Target, a YfcL family protein: MLSEYESYLLDKIDSRVEHATDDELFAGGYLQGHITLAIAELEQENNMQLEALRARVEESIKKAIKAGELSPPDQVLVLSTWNDLVNSIN

Starting binder, a nanobody (VHH): QVQLQESGGGLVQPGGSLRLSCAASGFTGPPIEESWVRQAPGEGREWVSVIYNKSGLKYYVDSVKGRFTIARDNVKNTLYLLMDSLKSDDTAVYYCAKEVQLSPYEFYMYWGQGTQVTVSS

Predicted starting complex, target first:
Amino acid sequence: MLSEYESYLLDKIDSRVEHATDDELFAGGYLQGHITLAIAELEQENNMQLEALRARVEESIKKAIKAGELSPPDQVLVLSTWNDLVNSIN
Amino acid sequence: QVQLQESGGGLVQPGGSLRLSCAASGFTGPPIEESWVRQAPGEGREWVSVIYNKSGLKYYVDSVKGRFTIARDNVKNTLYLLMDSLKSDDTAVYYCAKEVQLSPYEFYMYWGQGTQVTVSS
Repeated sequence: MLSEYESYLLDKIDSRVEHATDDELFAGGYLQGHITLAIAELEQENNMQLEALRARVEESIKKAIKAGELSPPDQVLVLSTWNDLVNSIN
Repeated sequence: QVQLQESGGGLVQPGGSLRLSCAASGFTGPPIEESWVRQAPGEGREWVSVIYNKSGLKYYVDSVKGRFTIARDNVKNTLYLLMDSLKSDDTAVYYCAKEVQLSPYEFYMYWGQGTQVTVSS
């Protein structure tokens, strides 16, 4: 279920907060918004695949980058943090 | 009410120097990230330099490395961009931007009004 992936990912992000640098704290919070939105959309589409979650979050981040919402160092940090998080599933 | 005001722009010859300043007021806490962003006519925004306030880490776009320095005066609550060896390609409106954390997972970026830098040959 996507809700189990969401709970895992958000718990993983929350576990980092107490000792996070300001850039790590930003990346975690930023990703939480994208993850939550992506999961809500996929549940409306009845698509429960992990691969769909990975793609939807990447698409959402890429749209934000094209809109100029992230500085270059934030882009690298957000994408690397997302890859670490989603790859830790399994 | 948050206010950001840039100053220090102007007309300069190639090879010249300028110091841009960004004065800030109305913040309830220190920003997590502060930036200079420039936009030339007909161009998209380009992130020139970033400083993370807690770590002190700095970023510079490749085209300005070795020529520009980002610095912060915490006492005056002022962000600076020291610009040396200016080139015509540096001509743009320069904005300061400051990102704050509103809650554990909510972030917002405030922008200044911009200051014009013109490097004319």

Residues were numbered sequentially along each chain, not by an antibody scheme. The site joined a helical face of the target, including Asp22, Asp23 and Phe26, to the stretch from Leu70 to Asp74. All structures and binding effects here were computed, and none was measured.

Trial 1 put phenylalanine in place of Ile32, a CDR1 residue resting against target Phe26. Predicted affinity turned out far higher, and this became the working design. The ring reached target Asp22 and Asp23 as well as Phe26, while binder Lys54 gained a salt bridge to Asp22. The larger side chain probably filled space that isoleucine had left open.

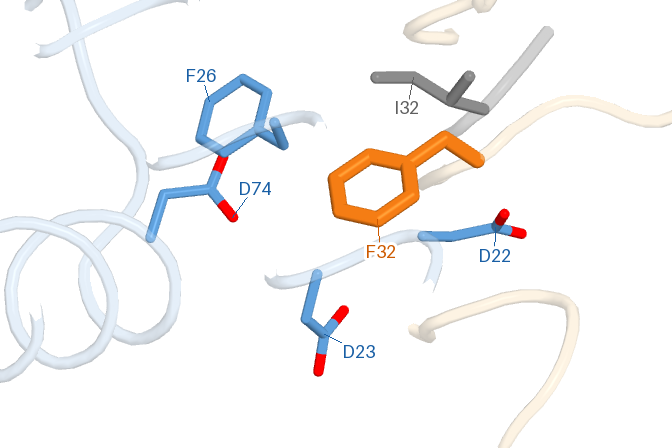
Phenylalanine (orange) in place of Ile32 (gray), with target Asp22, Asp23, Phe26 and Asp74 in blue. Throughout, dashed lines are the polar contacts of just the one model drawn; some don't hold up in repeat predictions, and the text doesn't count them.

Trial 2 combined alanine in place of Glu33, which hydrogen-bonded to target Ser71 near Asp74, with glycine in place of Lys54, the partner of target Asp22. The pair was flagged as probably indistinguishable from the working design and was not kept. The pose shifted, and both small residues only grazed the target. Relief of repulsion from Asp74 may have offset the lost bonds.

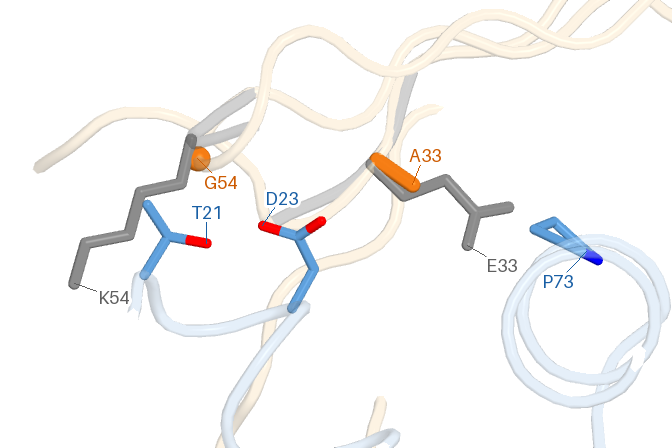
Alanine in place of Glu33 and glycine in place of Lys54 near target Thr21, Asp23 and Pro73, with the old binder laid onto the new pose.

Trial 3 tried tyrosine in place of Lys54, the CDR2 residue bridged to target Asp22. The model indicated greatly impaired binding. Tyrosine hydrogen-bonded to target Asp23, but the salt bridge was gone, suggesting that a positive charge suited this acidic patch better than a bulky neutral ring.

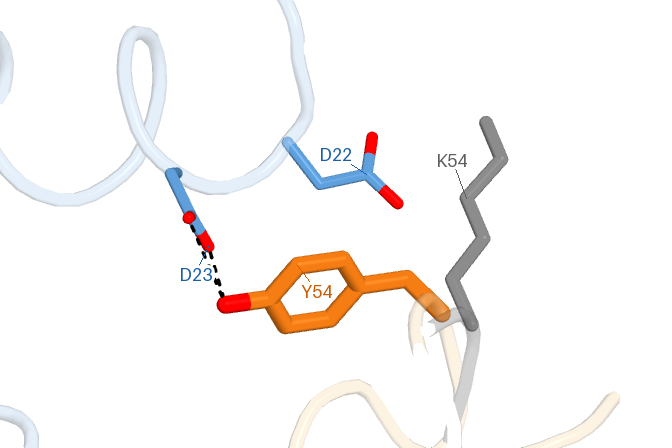
Tyrosine in place of Lys54, beside target Asp22 and Asp23.

Trial 4 put tyrosine in place of Phe107, which lay in CDR3 against target Leu25 and Phe26. Per the model, binding moved sharply downward. The ring kept Phe26 but lost Leu25, and binder Tyr105 lost its hold on target Ile13 and Val17. The added hydroxyl may have fitted this nonpolar surface poorly and displaced the loop.

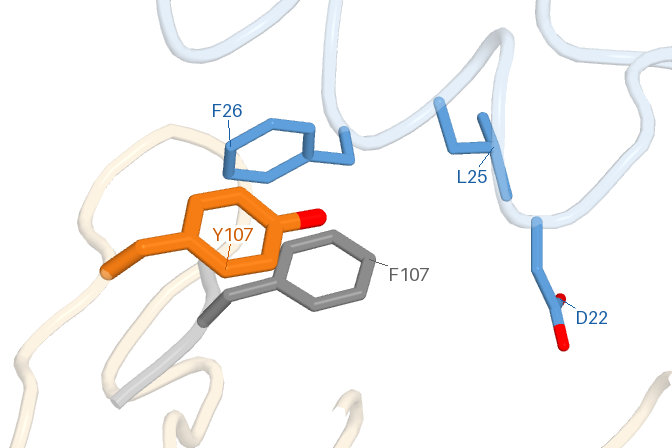
Tyrosine in place of Phe107, with target Asp22, Leu25 and Phe26.

Trial 5 paired tyrosine in place of Phe32, which touched target Asp22, Asp23 and Phe26, with leucine in place of Pro104, a CDR3 residue that brushed target Leu25. On this prediction, the pair would make binding stronger, and both joined the working design. Tyr32 added a hydrogen bond to target Asp23, and Leu104 settled against target Val17 and Leu25. Either the polar bond or the fuller hydrophobic packing could have been responsible.

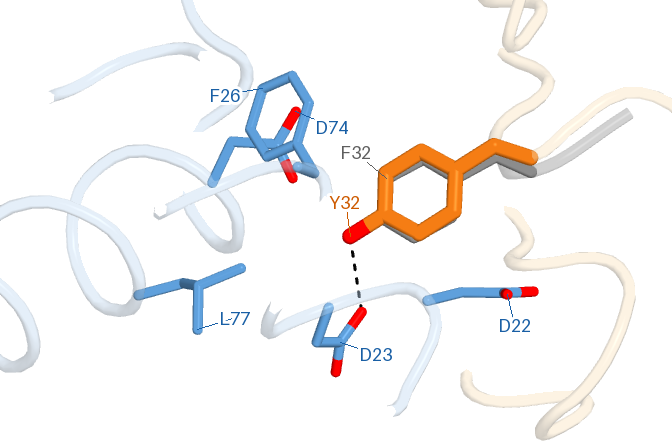
Tyrosine in place of Phe32, with target residues including Asp22, Asp23 and Phe26.

Trial 6 introduced phenylalanine in place of Tyr52 and histidine in place of Tyr59, both in CDR2. Tyr52 hydrogen-bonded to target Ser71 and Asp74 and touched Pro73, while Tyr59 covered target Pro72 and Pro73. The variant was expected to bind far less tightly than the working design. No reliable pose emerged, so lost hydrogen bonds and poorer proline packing remained only possible causes.

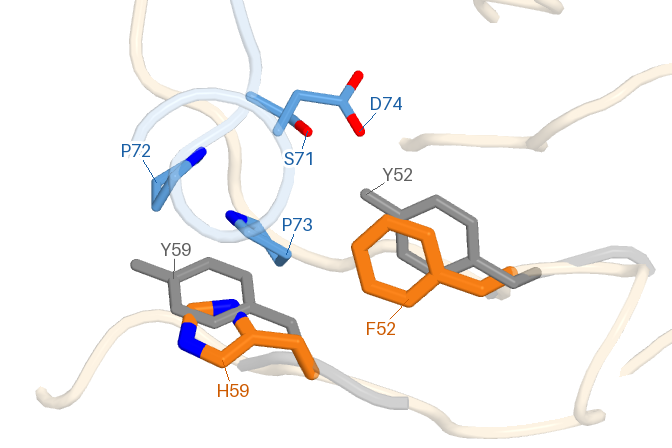
Phenylalanine in place of Tyr52 and histidine in place of Tyr59, laid onto the earlier pose beside target Ser71 through Asp74.

Trial 7 put phenylalanine in place of Tyr105, which lay along target Ile13, Val17, Leu25, Gly28, Gly29 and Gln32 and hydrogen-bonded to Asp14. Computed affinity turned out essentially unchanged, and tyrosine stayed. Phenylalanine kept that packing except at Gln32 and lost the hydrogen bond, so the ring seemed to matter more than its hydroxyl.

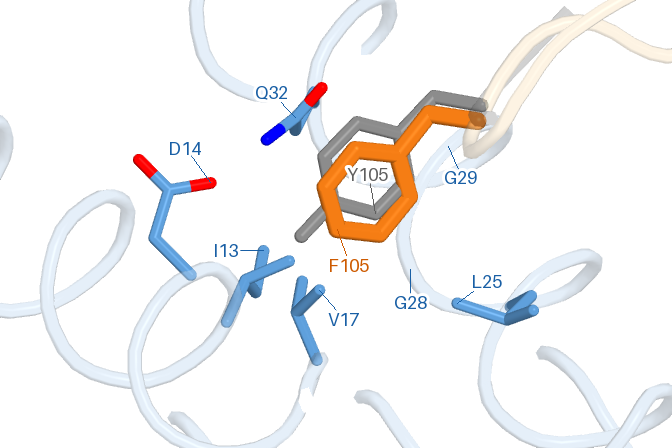
Phenylalanine in place of Tyr105, with target residues including Ile13, Asp14, Val17 and Leu25.

Trial 8 repeated phenylalanine in place of Tyr105 on that surface and added proline in place of Val100, which had no persistent target contact. This was flagged as probably far looser than the working design. Phe105 now touched only target Gln32, and binder Phe107 lost target Leu25. Since phenylalanine alone had been tolerated, proline was the likely cause, perhaps by constraining the CDR3 backbone.

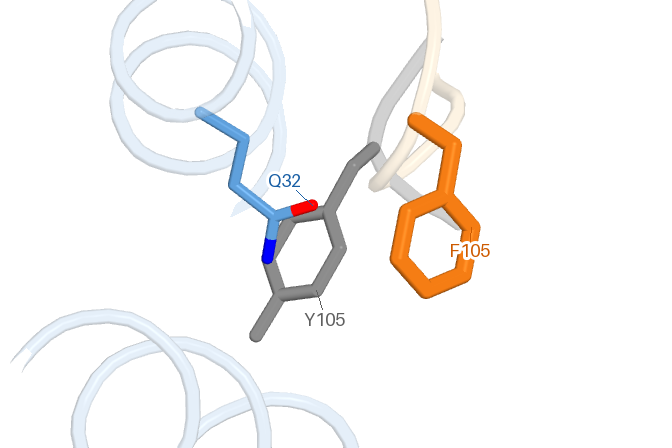
Phenylalanine in place of Tyr105 near target Gln32, with the old binder laid onto the new pose.

Trial 9 combined aspartate in place of Lys54, still paired with target Asp22, and proline in place of the noncontacting Val100. The model returned severely impaired binding and could not place the binder confidently. Repulsion between the aspartates was plausible, but the proline alone might have sufficed.

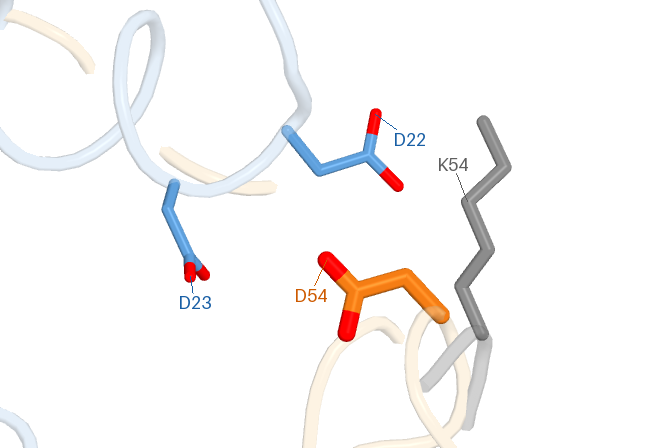
Aspartate in place of Lys54, laid onto the earlier pose beside target Asp22 and Asp23.

Trial 10 put phenylalanine in place of Tyr32, hydrogen-bonded to target Asp23, and threonine in place of Tyr105, which covered the target surface around Val17 and Gly29. Modelled binding moved steeply downward. The Asp23 bond disappeared, Thr105 reached only target Gln32, and binder Leu104 lost target Leu25. Threonine was probably too small to replace the ring, though the mutations were not separated.

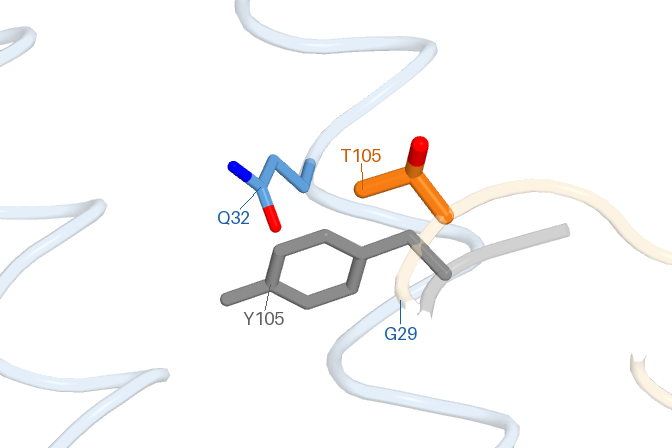
Threonine in place of Tyr105 near target Gly29 and Gln32, with the old binder laid onto the new pose.

Trial 11 tested leucine in place of Tyr59, the ring over target Pro72 and Pro73. On this prediction, it would make binding much weaker. There was no dependable pose to inspect, but prolines often stack well against aromatic faces, which branched leucine could not offer.

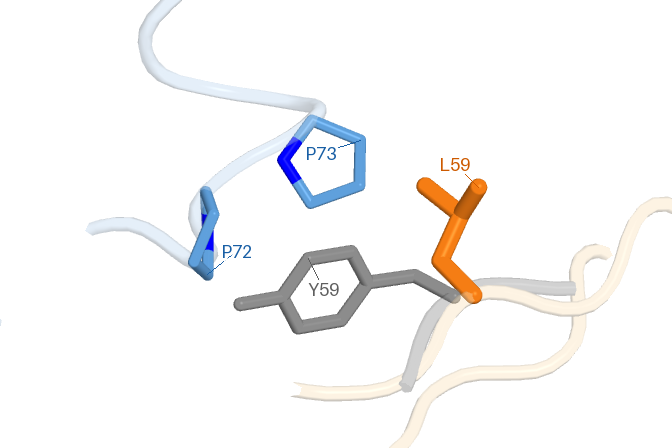
Leucine in place of Tyr59, laid onto the earlier pose beside target Pro72 and Pro73.

Trial 12 joined arginine in place of Glu99, a CDR3 residue touching target Phe26 near the like-charged Asp74, with phenylalanine in place of Tyr105, the partner of target Asp14. The variant was expected to bind more tightly, and both mutations entered the working design. Arg99 kept Phe26, formed a salt bridge with target Asp74 and hydrogen-bonded to the backbone of target Glu69. Phe105 preserved the ring packing. Because phenylalanine alone had been neutral, the gain probably came from arginine turning repulsion into attraction.

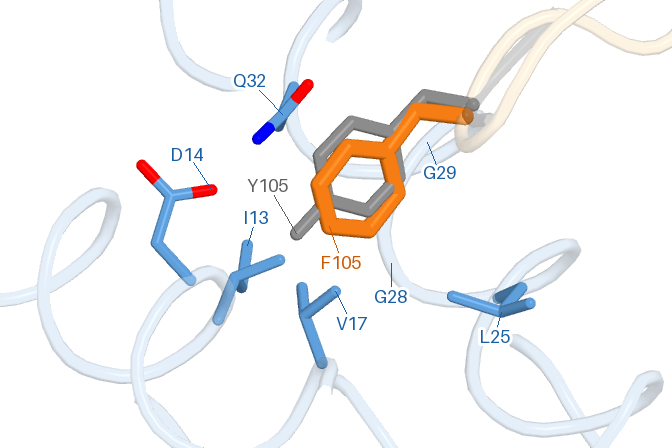
Phenylalanine in place of Tyr105, with target residues including Asp14, Gly28, Gly29 and Gln32.

Trial 13 put aspartate in place of Arg99, which engaged target Phe26, Glu69 and Asp74. Predicted affinity turned out far lower, with no trustworthy pose. A short acidic side chain presumably forfeited arginine's bonds and restored the repulsion from Asp74.

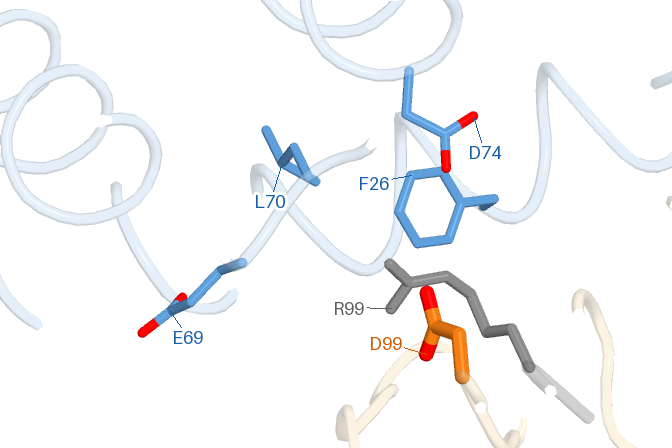
Aspartate in place of Arg99, with target Phe26, Glu69, Leu70 and Asp74.

Trial 14 tried serine in place of Glu33, which no longer bonded to target Ser71 but remained near Asp74. It was flagged as probably binding about as well as the working design, and glutamate stayed. Serine made no lasting contact, suggesting that this position contributed little.

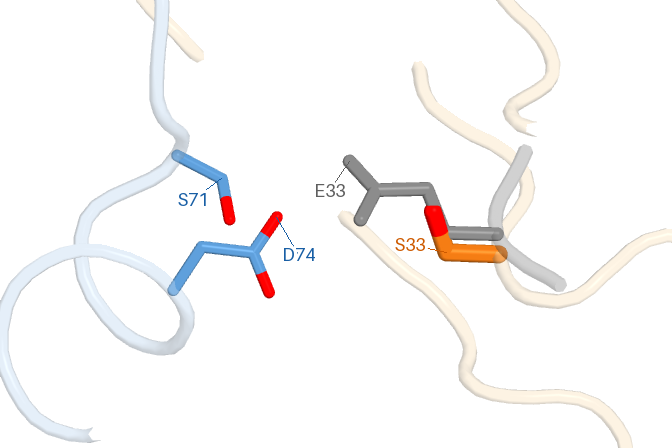
Serine in place of Glu33, near target Ser71 and Asp74.

Trial 15 combined glutamine in place of Tyr59, over target Pro72 and Pro73, with phenylalanine in place of Gln101, which skimmed target Leu25. Model output indicated impaired binding. Gln59 still touched both prolines, and Phe101 met target Asp22, Leu25 and Phe26, while binder Phe107 lost Leu25. The contacts did not clearly explain the decline, although losing the aromatic face at 59 or crowding Phe107 could have contributed.

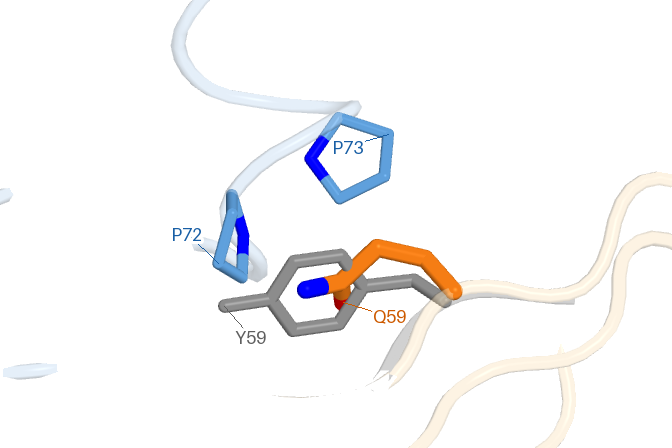
Glutamine in place of Tyr59, beside target Pro72 and Pro73.

Trial 16 put phenylalanine in place of Tyr32, bonded to target Asp23, and lysine in place of Arg99, bonded to target Glu69 and Asp74. Per the model, binding moved downward. Lysine kept the salt bridge, but the hydrogen bonds to Asp23 and the Glu69 backbone were gone. Either loss might have mattered.

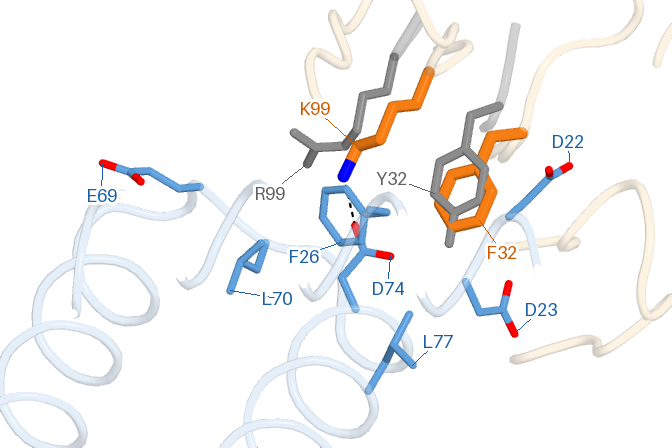
Phenylalanine in place of Tyr32 and lysine in place of Arg99, with target residues including Asp23, Phe26, Glu69 and Asp74.

The best design came from trial 12 and carried the mutations to Tyr32, Arg99, Leu104 and Phe105. It was predicted to bind far better than the start, with a confidently modelled interface.

Final binder: QVQLQESGGGLVQPGGSLRLSCAASGFTGPPYEESWVRQAPGEGREWVSVIYNKSGLKYYVDSVKGRFTIARDNVKNTLYLLMDSLKSDDTAVYYCAKRVQLSLFEFYMYWGQGTQVTVSS

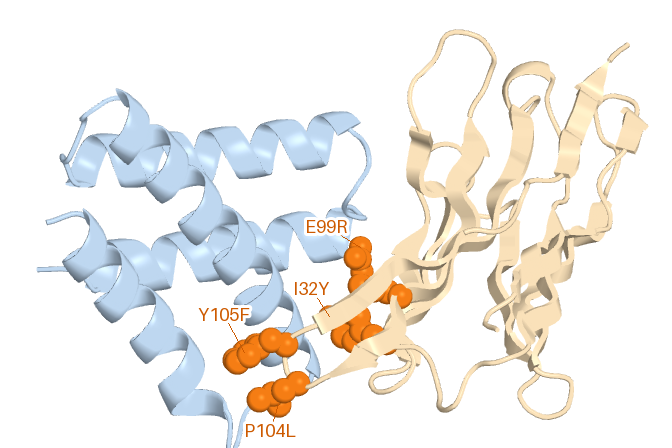
The final complex, with the target pale blue, the binder pale orange and side chains that differ from the start as orange spheres.

Overall, the predictions favored hydrophobic coverage of the target's helical face, with tyrosine at binder position 32, leucine at 104, phenylalanine or tyrosine at 105, and phenylalanine at 107. Along target Leu70 to Asp74, they favored keeping binder Tyr52 and Tyr59, alongside the framework's Trp47, which was never varied. The target's acids were best met by positive side chains, with arginine at 99 for Asp74 and probably lysine at 54 near Asp22, although that salt bridge was not evident in the final interface. The predictions argued against an acid at 99, tyrosine at 54 or 107, leucine at 59 and proline at 100. With less certainty, since they were tried only in combinations, they also disfavored an acid at 54 and a small side chain at 105.